# Substitutions in a minibinder against a rubrerythrin domain protein

An asparagine sits in the middle of this site, a polar side chain among isoleucines and aromatic rings, with charged residues around the rim. The target is a rubrerythrin diiron-binding domain-containing protein from a candidate division WOR-3 bacterium.

Target sequence: MFTQSEIINIAVAVEESGFEFYKEAEKIAPKELKEVFEFLAKEEIKHKELFEEILRGLKGQEERRINDEDYEQYVKAIGHLAVFKKNELKEKIASLNTPEKIISFAIEMEITSINYYTFLLEVEPEKNRPLLNQIIAEERKHLKTLTGILEKLQK

Starting 73-residue minibinder: NDRDDIILGYERAFRRYLRARRRARSRGERRRAAARLRREFRRLERRYRNGSPDVRELLAFLGEQLAEVLSNV

Co-folded model of the target and the binder:
């Protein structure tokens, strides 16, 4: 069973992986996309810090366990699907040999984040909902930016 | 575009599933919520099956996500 600290730590790891992805993508991106990836990397760090604030709010408190067998499998899957070791990330980005493939993978990452944070809305205390809704809204803006770029690249 | 339609359709279905799951009071209700999510996703797959390689890749990715969400249901 997962504690609330454990499920939020996965969100921290998801944001850290997103940051590292965007930093690596920025290095190899065409000039016109570097600014976008730099911005998105900064946004991931902001979101990581917001999740770390939630963790600090749990410090020294008795934590509830998320006692739902289906949720346990989903949380484990997110750690596998959305959290990358650094060497895995570099290999993944090397395999994404066009701007279109890089943007497509970024879209998948943003979707995964939105889905996980939507799950967090259903299991987190009400006091955390305004912050989670803010993060989700920002991730949706990122997603719309990325899908717009992909559409232009494919014309 | 097709990608935006698929993403939005999936997000609506997933959110609907999570709300139904939260309200569920029995294993049967949880199973019905899962079956609905599977049906909604299969409709998206059928609607866009003849899409571009990118669209089909997105559907495969979402299918993998769905399978992880519903692995025990």
């Amino acid at each position: 069973m997962f504690t609330q600290s454990e499920i939020i730590n996965i969100a921290v790891a998801v944001e850290e992986s997103g940051f590292e992805f965007y930093k690596e993508a920025e290095k190899i991106a065409p000039k016109e996309l570097k600014e976008v990836f730099e911005f998105l990397a900064k946004e991931e760090i902001k979101h990581k810090e917001l999740f770390e604030e939630i963790l600090r709010g749990l410090k020294g408190q008795e934590e509830r366990r998320i006692n739902d067998e289906d949720y346990e499998q989903y949380v484990k899957a997110i750690g596998h699907l959305a959290v990358f070791k650094k060497n895995e990330l570099k290999e993944k980005i090397a395999s994404l040999n066009t701007p279109e493939k890089i943007i497509s993978f970024a879209i998948e990452m943003e979707i995964t984040s939105i889905n996980y944070y939507t799950f967090l809305l259903e299991v987190e205390p009400e006091k955390n909902r305004p912050l989670l809704n803010q993060i989700i809204a920002e991730e949706r803006k990122h997603l719309k930016t990325l899908t717009g770029i992909l559409e232009k690249l494919q014309k | 575009n097709d990608r935006d339609d698929i993403i939005l359709g999936y997000e609506r279905a997933f959110r609907r599933y999570l709300r139904a799951r939260r309200r569920a009071r029995s294993r049967g209700e949880r199973r019905r919520a899962a079956a609905r999510l599977r049906r909604e996703f299969r409709r998206l797959e059928r609607r866009y099956r003849n899409g571009s390689p990118d669209v089909r890749e997105l559907l495969a990715f979402l299918g993998e996500q769905l399978a992880e969400v519903l692995s025990n249901v």

The binder met this mostly helical surface with its helices 1 and 3, placing its F14 against that asparagine, target N115. All structures and binding outcomes here are computed predictions, and none came from an assay. Each variant was built on the current lead, meaning the best design up to that point, and compared with it.

## F61Q

F61Q, in binder helix 3, was predicted to be strongly deleterious. The phenylalanine had rested against target E108 and I111, and with glutamine the binder could not be placed reliably at all. A flexible polar amide probably could not replace the ring's broad nonpolar face. F61 was retained.

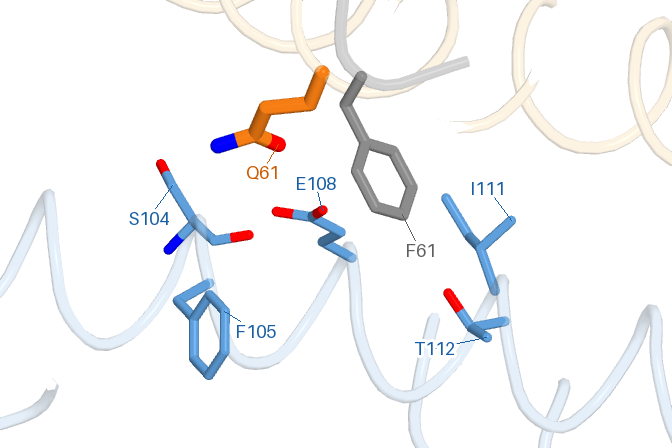
F61Q, with the old side chain in gray, the new one in orange and target S104, F105, E108, I111 and T112 in blue. In every panel, a dashed line is a polar contact in that particular model; a bond that most other predictions lack is treated as absent in the text.

## E11D

Predicted affinity was much lower with E11D, in helix 1. Glutamate had lain against target I114 while forming a salt bridge to target R140, whereas the aspartate variant gave no dependable complex. Since the charge was unchanged, the likely problem was shorter reach, perhaps along with aspartate's lower helix propensity. The starting design remained the current lead.

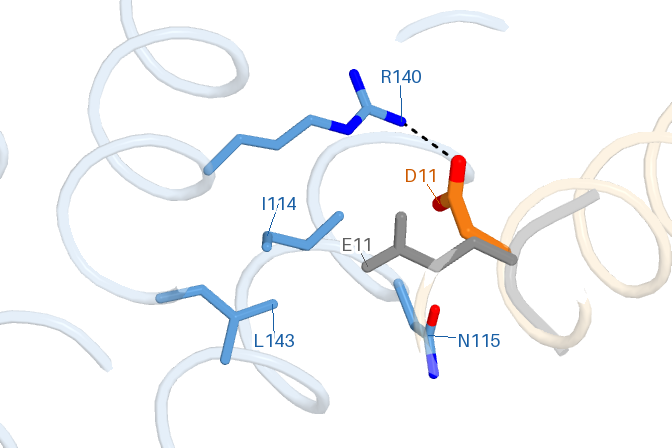
E11D beside target I114, N115, R140 and L143.

## L8D

L8D, also in helix 1, was predicted to be beneficial and was carried forward. Neither leucine nor aspartate made a persistent contact with the target at this stage, so the contacts do not explain the gain.

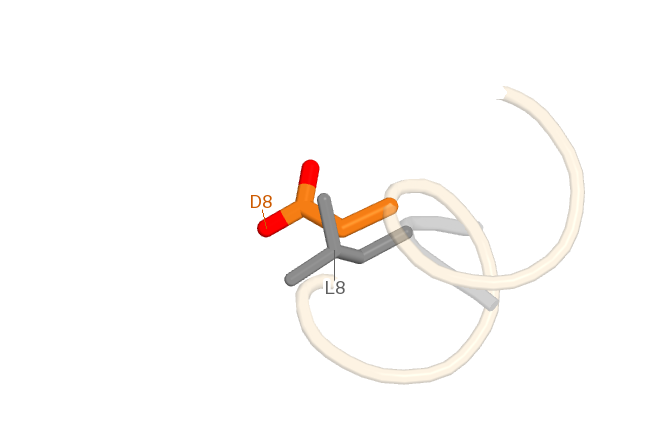
L8D, with no target residue near enough to be drawn.

## R15I and R30K

Combining R15I in helix 1 with R30K in helix 2 was predicted to be neutral. Isoleucine kept the contact with target T118 and removed a positive charge from beside target R140. The lysine grazed target D68, where arginine had lacked a stable partner. Easing charge repulsion brought no net gain in this pairing, and neither substitution was kept.

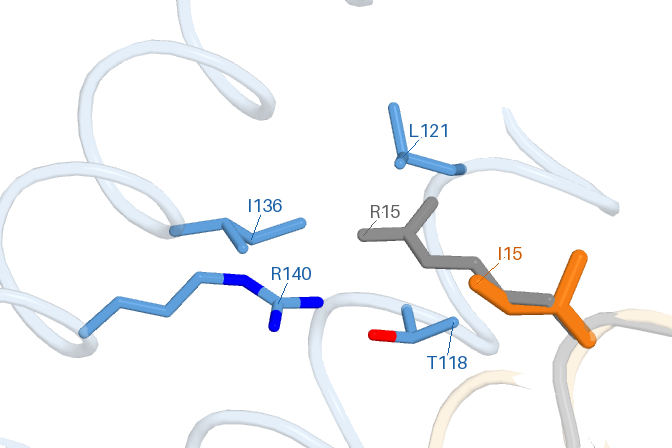
R15I with target T118, L121, I136 and R140.

## Y10T

The helix 1 substitution Y10T gave far lower predicted affinity and was dropped. Tyrosine had only brushed target N115, threonine made no lasting contact, and binder Q65 gained a hydrogen bond to N115. These small changes hardly account for so large a loss. The ring may have supported the binder's own helical packing.

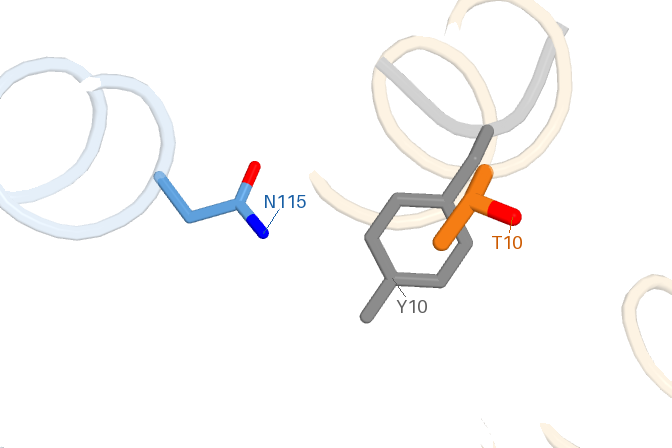
Y10T near target N115.

## R3T and V69M

Together, R3T in helix 1 and V69M in helix 3 were predicted to be deleterious. Arginine had touched target L150 and hydrogen-bonded to target Q154, while the shorter threonine met target T147 instead. Methionine preserved valine's contact with target Y74, and binder Q65 gained a hydrogen bond to target N115. Either substitution could have been responsible, and both were discarded.

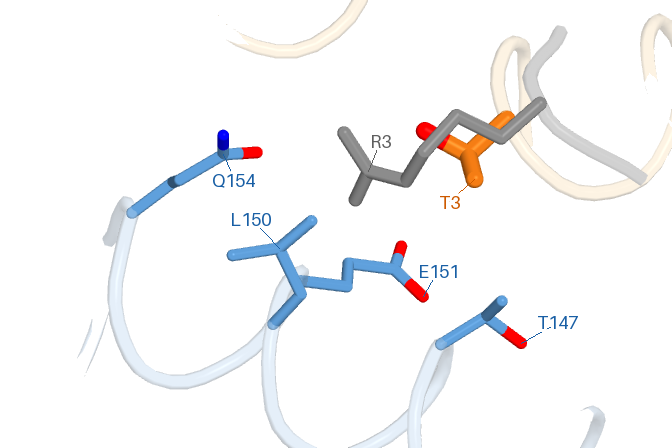
R3T alongside target T147, L150, E151 and Q154.

## E11Y

With E11Y in helix 1, predicted affinity was lower. Tyrosine gave up the salt bridge to target R140, lay against target I114, N115 and R140, and hydrogen-bonded to N115 and the backbone of target I111. Binder Y10, L62 and Q65 gained contacts, but binder I7, L18 and E68 lost theirs with target I111, F119 and A77, respectively. The bulky ring may have fitted locally at the expense of the wider interface, and it was not kept.

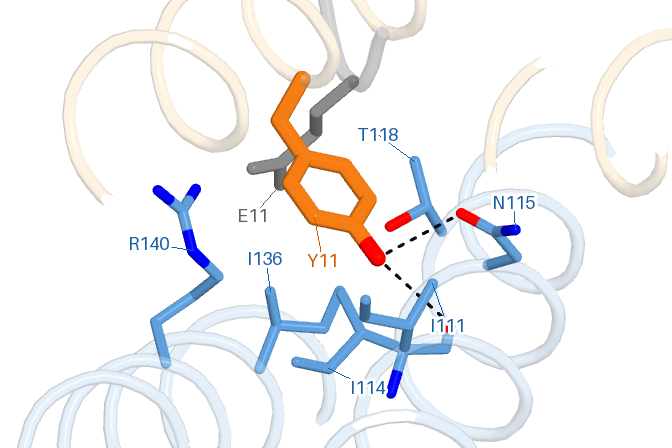
E11Y among target I111, I114, N115, T118, I136 and R140.

## L18F

Predicted affinity was higher with L18F in helix 1, which joined L8D in the current lead. Phenylalanine kept leucine's contacts with target T118, F119 and E122 and also reached target Y74, suggesting that it filled this aromatic patch more completely. Elsewhere, binder Y10 and L62 settled against target I111 as binder F61 lost that contact, and binder E11 met target I114.

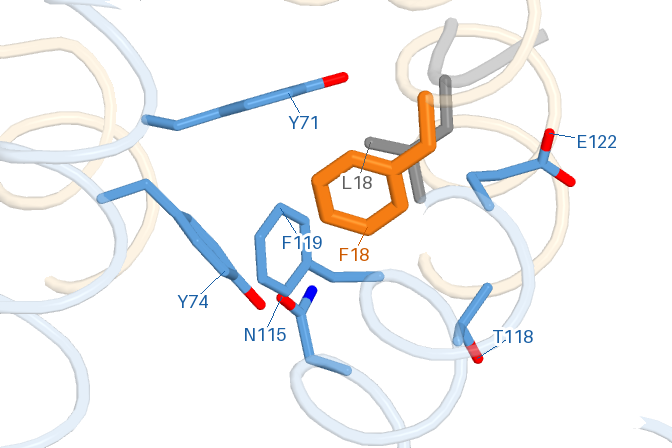
L18F with target Y71, Y74, N115, T118, F119 and E122.

## N1Q and E11G

The variant carrying N1Q in the N-terminal loop and E11G in helix 1 had lower predicted affinity and was set aside. Binder residue 1 only skimmed target E151 in either form. Glycine lost both the packing against target I114 and the salt bridge to target R140, and it also tends to destabilize helices. That makes E11G the likelier cause, although it was not tested alone.

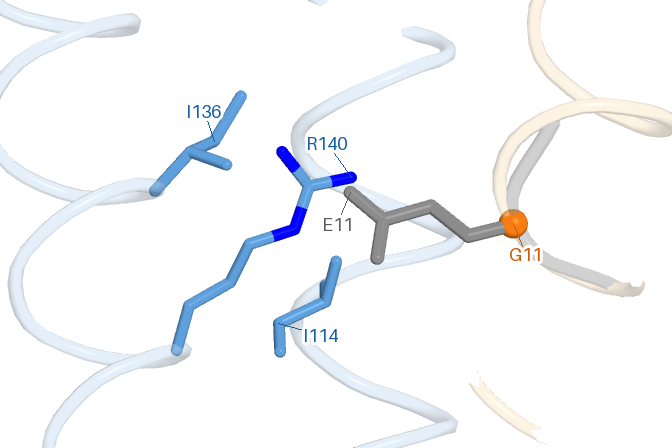
E11G near target I114, I136 and R140.

## F14L

F14L, in helix 1, was predicted to be strongly deleterious, so F14 stayed. Both side chains touched target N115, but the surroundings shifted. Among other changes, binder R3 lost its hydrogen bond to target Q154, and binder F61 replaced binder Y10 against target I111. The flat ring may have seated the helix in a way that branched leucine could not.

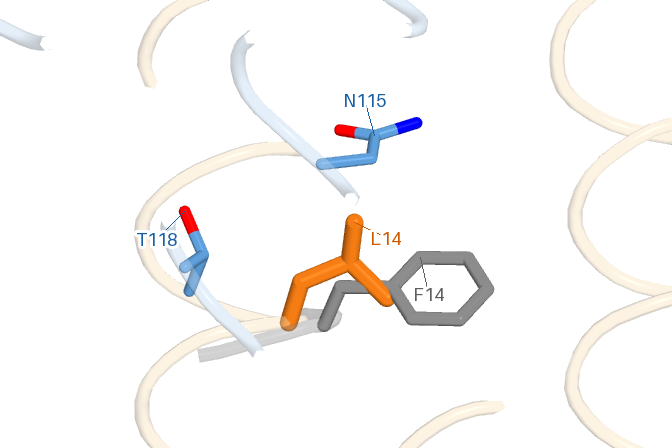
F14L beside target N115 and T118.

## E11N and E68F

Pairing E11N in helix 1 with E68F in helix 3 lowered predicted affinity. Asparagine scarcely reached target I114 and R140 and could not form the salt bridge. Phenylalanine still lay against target A77, H80 and L81 but lost glutamate's hydrogen bond to H80. Binder Q65 also left target L81, and binder S71 lost its hydrogen bond to target Q73. With losses at both sites, the cost could not be assigned to one, and neither substitution was retained.

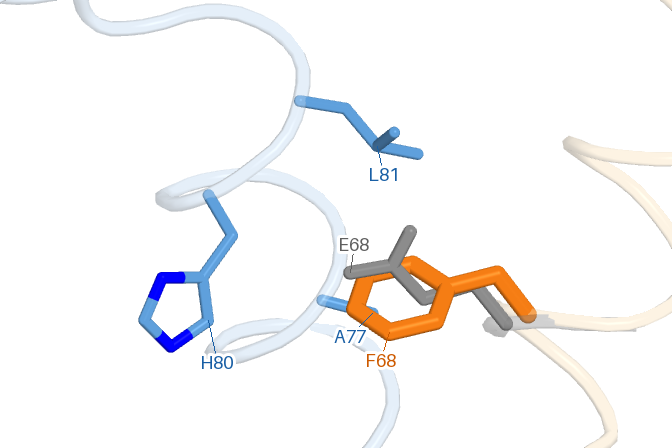
E68F with target A77, H80 and L81.

## R30K

On its own, R30K in helix 2 was predicted to be neutral. Arginine by now formed a salt bridge with target D70. Lysine bridged to both target D68 and D70, and binder N1 gained a hydrogen bond to target E151. Exposed polar pairs compete with water, which may be why the additions counted for little. R30 remained.

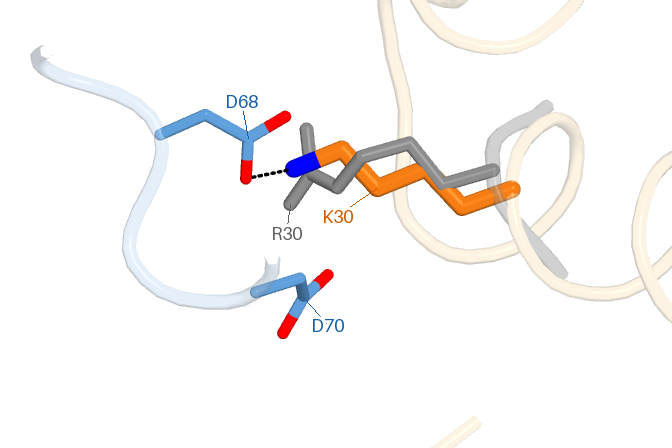
R30K near target D68 and D70.

## F18Y

Predicted affinity was far lower after F18Y in helix 1. Tyrosine retained the contacts with target Y74, T118, F119 and E122 and added packing and a hydrogen bond at target N115. However, binder E68 and S71 lost their hydrogen bonds to target H80 and Q73. Accommodating the hydroxyl probably cost more in desolvation or fit than its new bond repaid. The current lead kept F18.

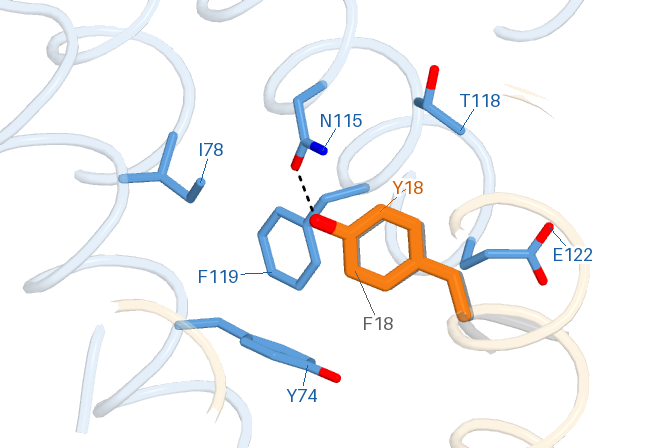
F18Y among target Y74, I78, N115, T118, F119 and E122.

## R3L and E11L

R3L and E11L, both in helix 1, were together predicted to be beneficial and entered the current lead. Binder L3 kept the contact with target T147 but gave up target L150 and Q154, while binder D54 picked up L150. Binder L11 lost the salt bridge to target R140 and nestled against target I114 and N115. Binder R15 exchanged one like-charged neighbor, target R140, for another, target R129.

Leucine at position 11 may supply nonpolar bulk that aspartate, asparagine and glycine lacked, without tyrosine's size. Still, no variant isolated either substitution, so the credit belongs to the pair.

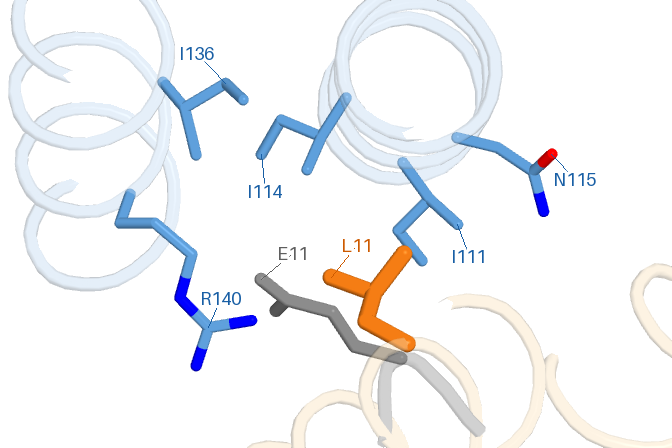
E11L with target I111, I114, N115, I136 and R140.

## I7W

I7W, in helix 1, left predicted affinity about the same and was not adopted. Tryptophan kept isoleucine's contacts with target I111 and L143 and extended to target R140 and K144. Binder Q65 gained a hydrogen bond to target N115, while binder E68 lost contact with target A77. Extra packing against flexible, charged side chains may simply have been worth little.

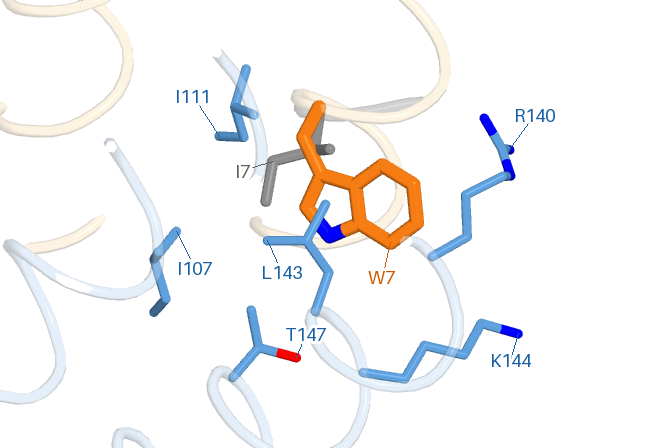
I7W beside target I107, I111, R140, L143, K144 and T147.

## E68D

The helix 3 substitution E68D was predicted to be neutral. Glutamate had lain against target A77 and L81 and hydrogen-bonded to target H80, whereas aspartate made a backbone hydrogen bond with target Q73. This edge of the interface seemed to tolerate either arrangement, and binder E68 was left in place.

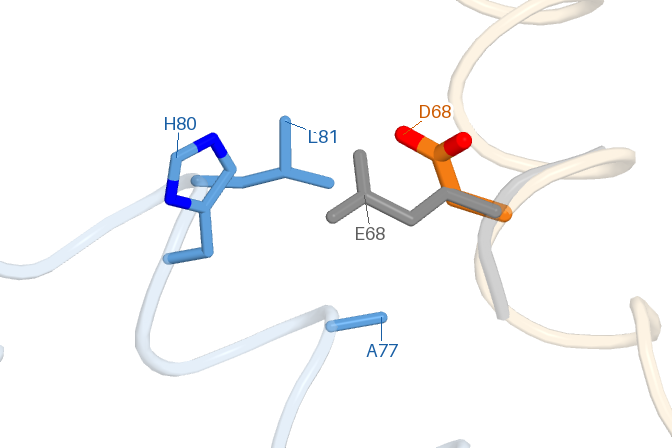
E68D near target A77, H80 and L81.

## The resulting design: R3L, L8D, E11L and L18F

The best design overall combined R3L, L8D, E11L and L18F. Its predicted affinity was much higher than the starting design's, and its interface was modelled with confidence.

Final sequence: NDLDDIIDGYLRAFRRYFRARRRARSRGERRRAAARLRREFRRLERRYRNGSPDVRELLAFLGEQLAEVLSNV

In this complex, binder D8 formed a salt bridge with target R140, the former partner of binder E11. That may have made the glutamate's charge easier to give up, although the bridge was not evident when L8D was introduced.

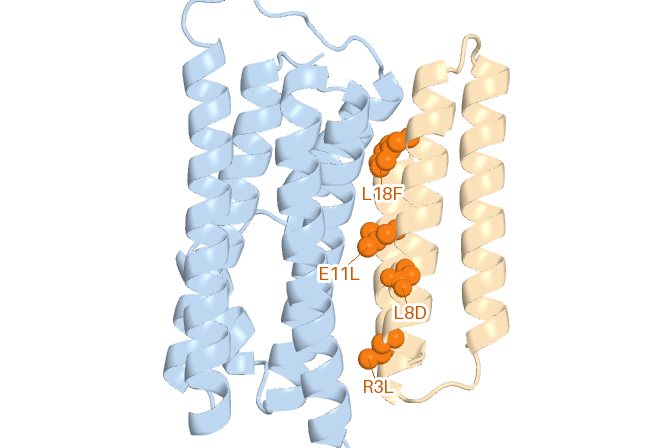
The whole final complex, with the target in pale blue, the binder in pale orange and side chains that differ from the start as orange spheres.

## What this target wants from a binder

The predictions favor a nonpolar face on binder helix 1. That means phenylalanine at 14 against target N115, phenylalanine at 18 against target Y74 and F119, and a hydrophobic residue at 7 against target I111 and L143, where isoleucine was enough. Position 11 appears to need a medium-sized side chain that reaches target I114, and leucine did best there when paired with L3. The rings of binder Y10 and F61 are also worth preserving, despite their modest contacts.

Around that center, the favored design matches the target's charges. Binder D4 and D8 face target K144 and R140, binder R21 and R30 face the acidic patch around target D70, and binder R15 and R22 face target E122. Most of these pairings were not tested individually, and positions 30 and 68 tolerated substitutions that kept the charge.

The predictions argue against shrinking the aromatics at binder positions 10, 14 and 61, adding a hydroxyl at 18, or putting a short side chain or a bulky tyrosine at 11. They also give no reason to chase hydrogen bonds to target N115: no variant that gained one improved, and the best design covered that asparagine with nonpolar side chains.